The starting design is an antibody Fv set against a phage tail collar domain protein from Eubacteriales. Its VH loops cover a helical patch and the neighbouring loops of the target, with help from CDR-L3. All structures and rankings here are computational predictions, and none comes from an assay.

Target: MDIEYYIGGIVLFPYNFAPAGWAPCQGQILQISQYQALFALIGATYGGDGRTTFALPNLKGASPLPDMGYYIATIGIFPTRP

Starting design: VH: QVQLQESGPGLVKPSETLSLTCTVSGGSISGGVYLWGWIRQPPGKGLEWIGSILRRGYPYYNPSLKSRVTISVDTSKNQFSLKMNSMTAADTAVYYCARADFEYDYSTNTLNSSYFAYWGQGTLVTVSS VL: QSALTQPPSVSGAPGQRVAISCTGSSANIGAFDSVHWYQQLPRTAPKLLIYGSSSRPSGVPDRFSGSQSGTSASLVITGLQPEDEADYFCQSAGSSFLDAVFGTGTKVTVL

Predicted complex (target, then binder):
């Protein structure tokens, strides 16, 4: 049984790589068409045009240790009210 | 239970701007991920989507109306608003505000669409000299 | 953006089955594989009847059912009741998941 994560959750990983379903929080520009749920959650708060593109948070350098970083879930549980 | 209520003038002169506000109660615009929409219905006719807005102020518009429509949100007042410029007699309609909920498809990890789960009672706007 | 096509009217006697079609295109129903339905009683706001093509919200009787395939969808009312006399609208996403397109509407008459 796989553990499900909420889309948009941010986790500190001890490895310097992104598992499937995660993206590094490095301020990169993403296409809304490819990350629809994440865009509905965070919008263009961190950049992008909000029409075709948006950006992830930039948490580069916020990690407490070298070779660790923050990653955001791009798939998972879509957070809805009860 | 979330409730929506339209407010604004019922009469607008030709060429003037319609301004409507939807007040949300029983829930918070900032408390979830929804589209906050405006839909209109000319008397005796069908429903036409005008546009919707996400809580962070990102509006999306019907292409046929986009040039004269502005939708905005004020989360501190728990309200969202519609402005429509250059009103004509063809714009006479009942105007509804509504909350749309997203449908997430876990098999494809996509949002399929949204559906208007909660509606205001509607307000008739007449465009007349 | 063209409206989704519905028949202007359908009718049936109490207890009968009626079906309402909703026809779109590959750019809307076909692209998003989801259609929603609304019931509008006279002089009232529309009310969600079916979402996600076939799901019923709480309080909607099971005599209402929906289906979708390809670029089309259908709402079926079995055991037609006098209170089902209303206008029915389908709706899908438009050119993106953030847009909406309504159908032309169908008046259901109970004979």
């Amino acid at each position: 049984m796989d553990i499900e994560y909420y889309i948009g959750g941010i986790v500190l990983f001890p490895y310097n790589f992104a598992p499937a379903g995660w993206a590094p929080c490095q301020g990169q520009i993403l296409q809304i068409s490819q990350y629809q749920a994440l865009f509905a959650l965070i919008g263009a708060t961190y950049g992008g045009d909000g029409r075709t593109t948006f950006a992830l948070p930039n948490l580069k350098g916020a990690s407490p240790l070298p070779d660790m970083g923050y990653y955001i879930a791009t798939i998972g549980i879509f957070p809805t009210r009860p | 239970q979330v409730q929506l209520q339209e407010s604004g003038p019922g009469l607008v002169k030709p060429s003037e701007t319609l301004s409507l506000t939807c007040t949300v109660s029983g829930g918070s615009i900032s408390g979830g991920v929804y589209l906050w929409g405006w839909i209109r219905q000319p008397p005796g006719k069908g429903l036409e989507w005008i546009g919707s807005i996400l809580r962070r102020g990102y509006p999306y518009y019907n292409p046929s109306l986009k040039s004269r429509v502005t939708i905005s949100v004020d989360t501190s007042k728990n309200q969202f608003s519609l402005k429509m410029n250059s009103m004509t007699a063809a714009d006479t309609a009942v105007y509804y505000c509504a909350r749309a909920d997203f449908e997430y498809d876990y098999s494809t990890n996509t949002l399929n669409s949204s559906y208007f789960a909660y509606w205001g009672q509607g307000t008739l706007v007449t465009v007349s000299s | 953006q063209s409206a989704l096509t519905q028949p202007p009217s359908v009718s049936g006697a109490p207890g009968q089955r009626v079906a309402i079609s909703c026809t779109g295109s590959s750019a809307n129903i076909g692209a998003f594989d989801s259609v929603h339905w609304y019931q509008q009683l006279p002089r009232t706001a529309p009310k969600l009847l079916i979402y996600g093509s076939s799901s019923r919200p709480s309080g909607v009787p099971d005599r209402f059912s929906g289906s979708q395939s390809g670029t089309s969808a259908s709402l079926v009312i079995t055991g037609l009741q006098p209170e089902d006399e209303a206008d029915y609208f389908c709706q899908s996403a438009g050119s993106s998941f953030l847009d909406a397109v309504f159908g032309t509407g169908t008046k259901v008459t109970v004979l």

Binder residues are marked VH or VL and numbered sequentially along each chain; unmarked residues are the target's. CDR-H3 lies across Gln36, Ala37 and the loop around Phe78. CDR-H2 meets Phe39 and the backbone beyond it, CDR-H1 touches Ala40 and Leu41, and CDR-L3 reaches Ile32 and Gln36.

## Variant 1

Q: What happens on mutating VH arginine 56 to alanine and VH tyrosine 58 to aspartate?

A: The variant ranks higher and becomes the running best. VH Asp58 keeps the tyrosine's hydrogen bond to the Ala44 backbone, loses the one to Thr45 and touches Phe39, while VH Leu54 gains Ala40. VH position 56 only grazes the target either way. Shorter side chains may fit this loop better, though neither mutation is tested alone.

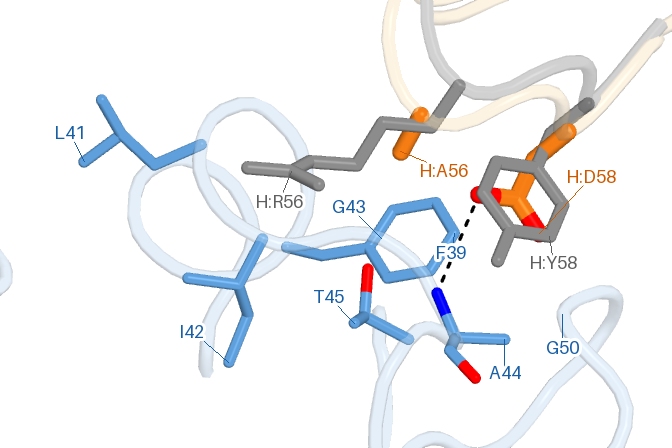
VH tyrosine 58 to aspartate and VH arginine 56 to alanine near Gly43 and Ala44, with old side chains gray, new ones orange and target residues blue. Here and below, any dashes link polar atoms that lie close in one sampled model; the text counts only contacts that most of the models share.

## Variant 2

Q: How do VH tyrosine 61 to methionine and VL leucine 98 to tyrosine fare?

A: They rank far lower than the running best. VL Leu98 rests on Phe39, whereas VH Tyr61 has no lasting contact. A larger, more polar side chain may crowd Phe39, but the variant yields no reliable structure to check.

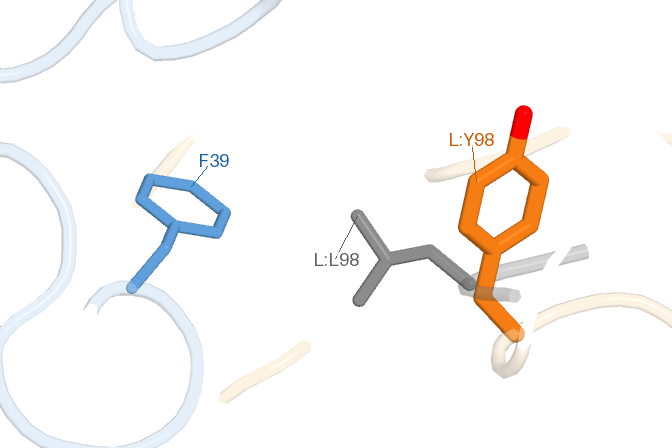
VL leucine 98 to tyrosine beside Phe39.

## Variant 3

Q: What about VH tyrosine 34 to histidine with VH tyrosine 104 to tryptophan?

A: This pair ranks much lower, and its placement on the target is uncertain. VH Tyr34 only brushes Thr80 and Arg81, but VH Tyr104 nestles among Ile7, Ala37 and Phe78, where tryptophan's double ring may not fit.

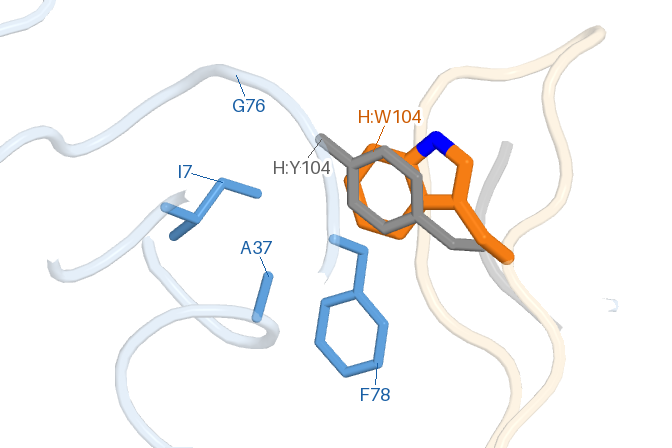
VH tyrosine 104 to tryptophan among Ile7, Ala37 and Phe78.

## Variant 4

Q: Where do VL phenylalanine 32 to tyrosine and VL serine 96 to phenylalanine leave the design?

A: It ranks higher, and both mutations carry forward. VL position 32 stays off the target, but VL Phe96 lies against Ile32 and Arg51, plausibly burying surface that serine cannot reach. VL Asp99 gains a salt bridge to Arg51, and the like-charged VH Lys66 is no longer close to it. VH Val33 adds a backbone hydrogen bond with Pro79, although VH Leu111 loses its bond to Gln36 and VH Asp58 leaves Phe39.

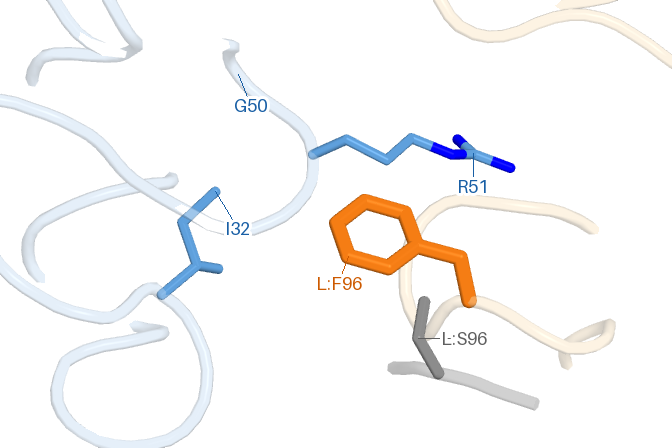
VL serine 96 to phenylalanine near Ile32 and Arg51.

## Variant 5

Q: What follows from VH glycine 32 to alanine and VL leucine 98 to phenylalanine?

A: The result ranks lower. VL Phe98 reaches Ala40 as well as Phe39, but VL Phe96 and VL Phe97 both leave Ile32, and VH Val33 loses its bond to Pro79. Each enlarged residue may displace its neighbours.

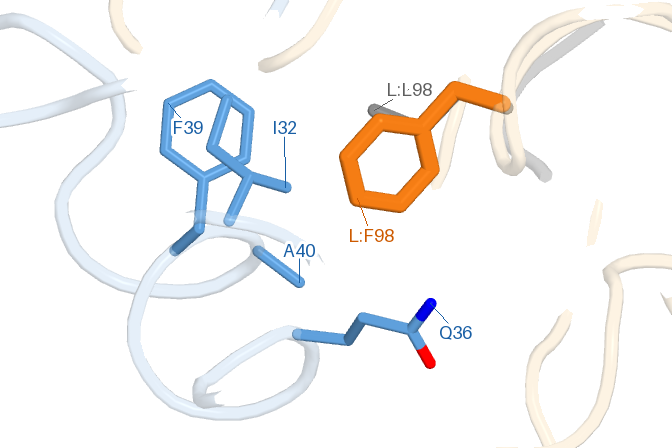
VL leucine 98 to phenylalanine with Ile32, Phe39 and Ala40.

## Variant 6

Q: How does the design respond to VH leucine 54 to phenylalanine, VH arginine 99 to lysine, VH tyrosine 106 to phenylalanine and VH leucine 111 to phenylalanine?

A: It ranks far lower, with no dependable model of the complex. In the running best, VH Leu54 sits on Phe39 and Ala40, and VH Leu111 on Gln36, Ala37 and Phe78. Rings may be too bulky there, but any of the four mutations could be responsible.

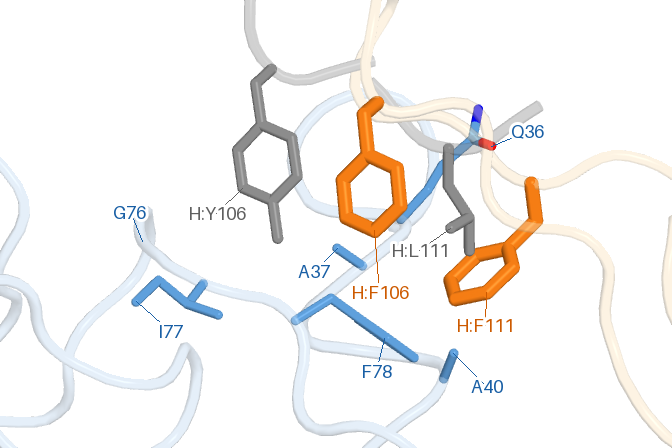
VH leucine 111 to phenylalanine and VH tyrosine 106 to phenylalanine near Gln36, Ile77 and Phe78.

## Variant 7

Q: What is the effect of VH arginine 55 to methionine with VH tyrosine 106 to leucine?

A: The variant ranks lower. Methionine cannot replace the arginine's hydrogen bond to the Leu41 backbone. VH Leu106 merely skims Gly76, whereas tyrosine covers Ile77 and bonds to the Phe78 backbone. Losing these anchors probably contributes.

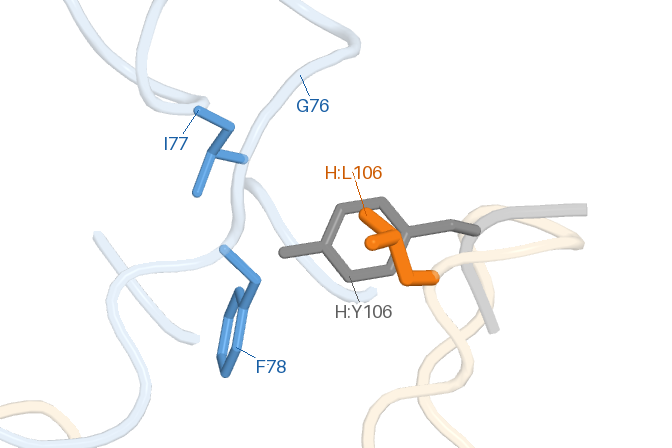
VH tyrosine 106 to leucine beside Gly76, Ile77 and Phe78.

## Variant 8

Q: How do VH aspartate 58 to tyrosine and VL phenylalanine 96 to glutamate compare with the running best?

A: They rank far lower, and the binder cannot be placed reliably. Glutamate might seem a partner for Arg51, but it removes the ring that covers both that residue and Ile32. Its effect cannot be separated from that of restoring VH Tyr58.

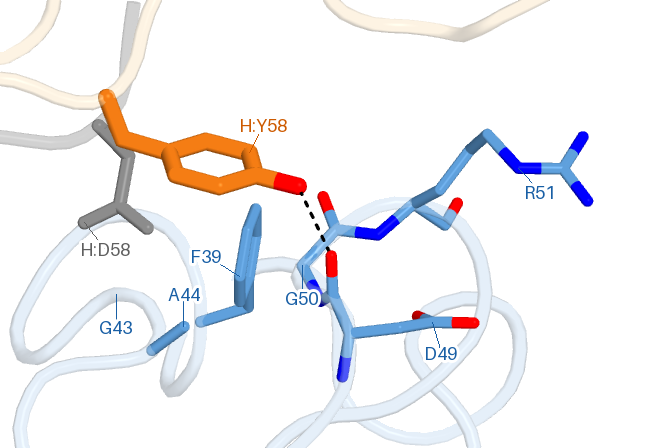
VH aspartate 58 to tyrosine near Phe39, Gly43 and Ala44.

## Variant 9

Q: What if the mutations are VH aspartate 58 to serine and VL phenylalanine 96 to leucine?

A: The design again ranks far lower. VH Ser58 gives up Gly43 and the Ala44 hydrogen bond, VL Leu96 loses Ile32 and hardly reaches Arg51, and VH Val33 parts from Pro79. Both replacements may be too small to span their gaps.

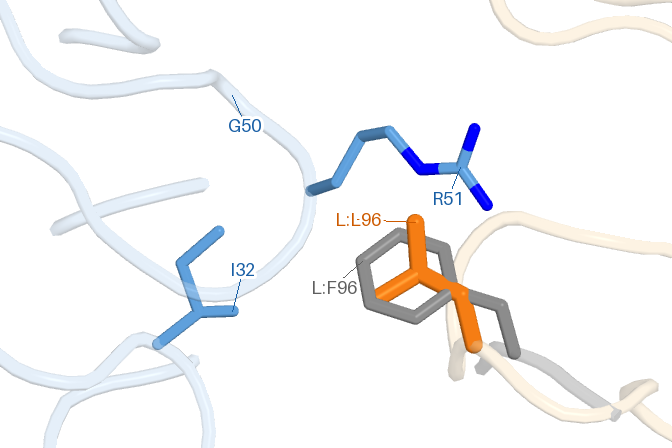
VL phenylalanine 96 to leucine near Ile32 and Arg51.

## Variant 10

Q: What comes of VH valine 33 to proline and VL phenylalanine 97 to tyrosine?

A: The ranking is about level, so the running best stands. Proline, which has no backbone NH, loses the Pro79 bond, and VH Asn109 leaves Ile75. New hydrogen bonds may compensate: VL Tyr97 to the Gln36 backbone, and the CDR-H1 backbone to Arg81.

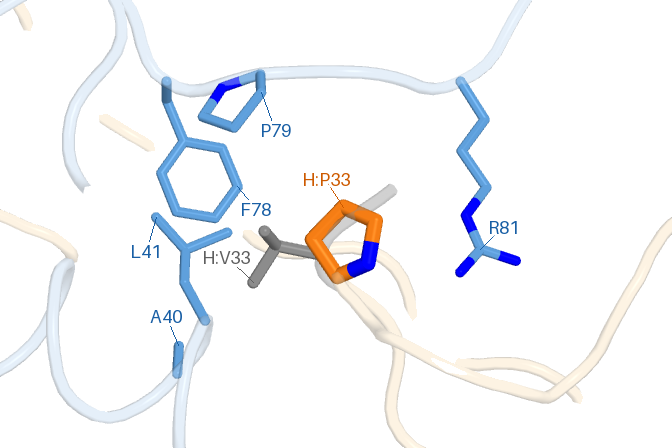
VH valine 33 to proline with Leu41, Phe78, Pro79 and Arg81.

## Variant 11

Q: How does a variant fare with VH serine 30 to threonine, VH asparagine 109 to tyrosine, VL glycine 94 to glutamate and VL aspartate 99 to glutamate?

A: It ranks higher and takes over as the running best. VH Tyr109 still meets Ile75, VL Glu99 keeps the Arg51 salt bridge, and the other two make no stable contact. VH Arg55 now also leans on Leu41. A broader ring or a longer acid may help, but no single mutation can be credited.

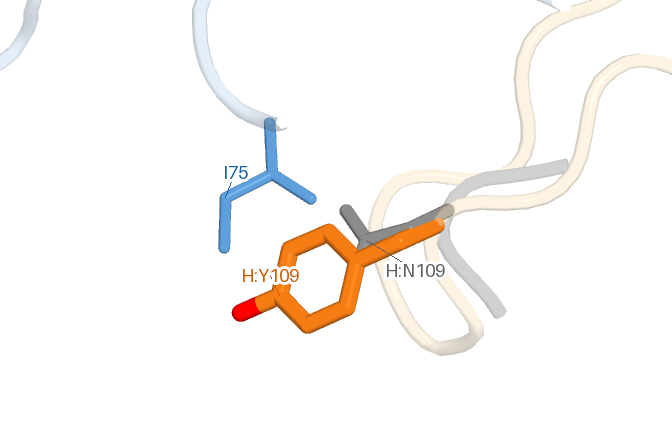
VH asparagine 109 to tyrosine beside Ile75.

## Variant 12

Q: What do VH tyrosine 104 to phenylalanine and VL leucine 98 to glycine do?

A: Together they rank much lower. VH Phe104 retains the tyrosine's packing partners, whereas VL Gly98 has no side chain to lay on Phe39. That lost hydrophobic contact is the likelier cause, though the missing hydroxyl may matter too.

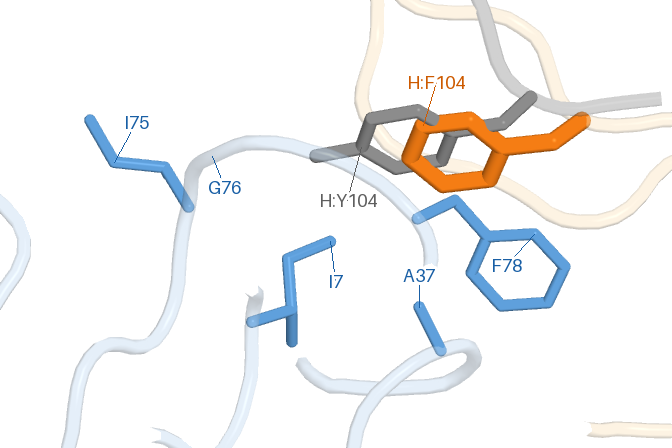
VH tyrosine 104 to phenylalanine among Ile7, Ala37 and Phe78.

## Variant 13

Q: And VH aspartate 58 to serine with VL serine 95 to proline?

A: This ranks far lower. VH Ser58 loses the Ala44 hydrogen bond, and VH Leu54 slips off Phe39. VL position 95 grazes Arg51 as before. A second drop with VH Ser58 suggests the aspartate matters, although proline could also strain CDR-L3.

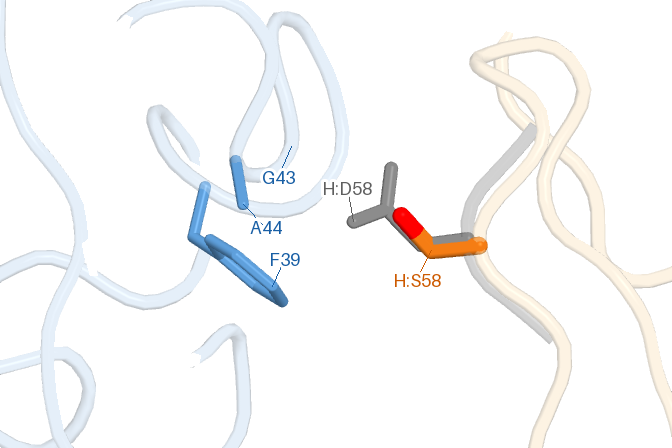
VH aspartate 58 to serine near Phe39, Gly43 and Ala44.

## Variant 14

Q: What results from VH proline 59 to alanine and VH alanine 100 to glycine?

A: The variant ranks higher, and both mutations are kept. Neither position holds the target before or after. VH Leu111 regains its bond to Gln36, while VH Arg55 loses its bond to Leu41, VH Phe102 leaves Ala40 and VL Phe97 leaves Ile32. These contacts do not explain the gain; added loop flexibility is one possibility.

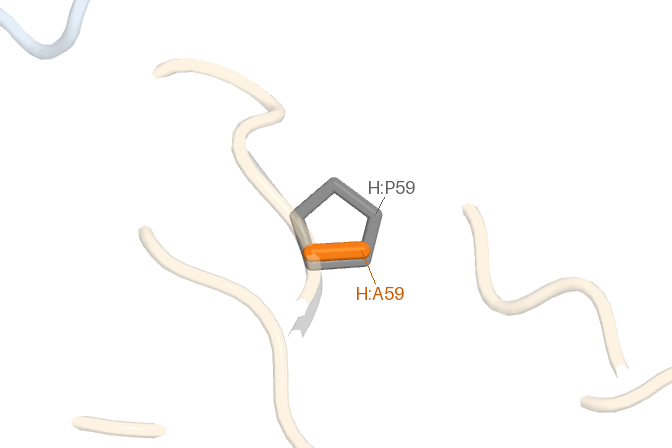
VH proline 59 to alanine, with no target residue near enough to draw.

## Variant 15

Q: How do VH glycine 26 to alanine, VH tyrosine 109 to valine, VL phenylalanine 97 to leucine and VL glutamate 99 to tyrosine perform?

A: They rank far lower. VH Val109 and VL Leu97 still touch Ile75 and Gln36 respectively, but VL Tyr99 forfeits the Arg51 salt bridge, and VH Ala26 lacks the glycine's backbone bond to Arg81. These polar losses are plausible causes.

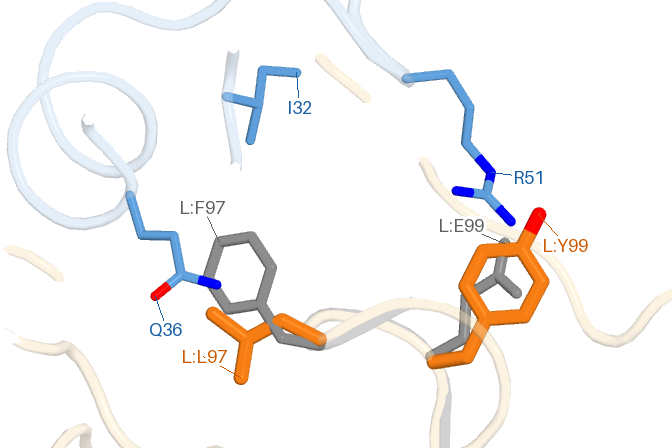
VL phenylalanine 97 to leucine and VL glutamate 99 to tyrosine near Ile32, Gln36 and Arg51.

## What the target wants

The best design is variant 14, which includes the mutations of variants 1, 4 and 11 and ranks far higher than the start.

Final design: VH: QVQLQESGPGLVKPSETLSLTCTVSGGSITGGVYLWGWIRQPPGKGLEWIGSILRAGDAYYNPSLKSRVTISVDTSKNQFSLKMNSMTAADTAVYYCARGDFEYDYSTYTLNSSYFAYWGQGTLVTVSS VL: QSALTQPPSVSGAPGQRVAISCTGSSANIGAYDSVHWYQQLPRTAPKLLIYGSSSRPSGVPDRFSGSQSGTSASLVITGLQPEDEADYFCQSAESFFLEAVFGTGTKVTVL

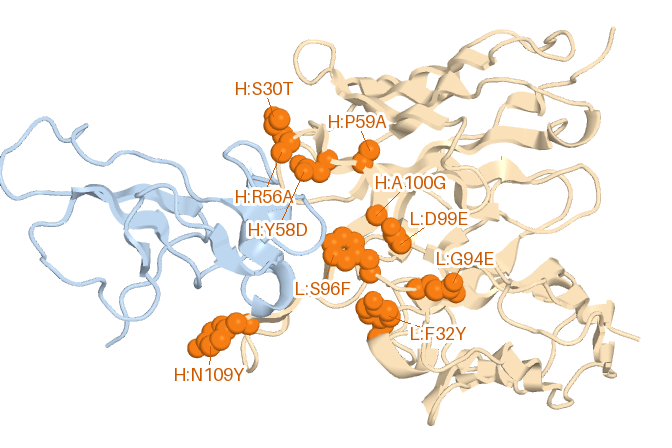
The final complex, with the target pale blue, the binder pale orange and side chains that differ from the start as orange spheres.

The predictions favor aromatic cover for the loop from Ile75 to Phe78, supplied by VH Phe102, VH Tyr104, VH Tyr106 and VH Tyr109. On the helical patch from Gln36 to Leu41, they favor the aliphatic VH Val33, VH Leu54, VH Leu111 and VL Leu98. Arg51 appears best served by a ring at VL 96 and an acid at VL 99. The target's exposed backbone takes hydrogen bonds from VH Asp58 at Ala44, VH Tyr60 at Gly50 and VH Tyr106 at Phe78.

The predictions disfavor variants that swap those leucines for rings, enlarge VH Tyr104, strip the side chain from VL 98, replace VH Asp58 or VL Phe96, or remove the acid facing Arg51. Because every variant combines mutations, each of these preferences remains an inference.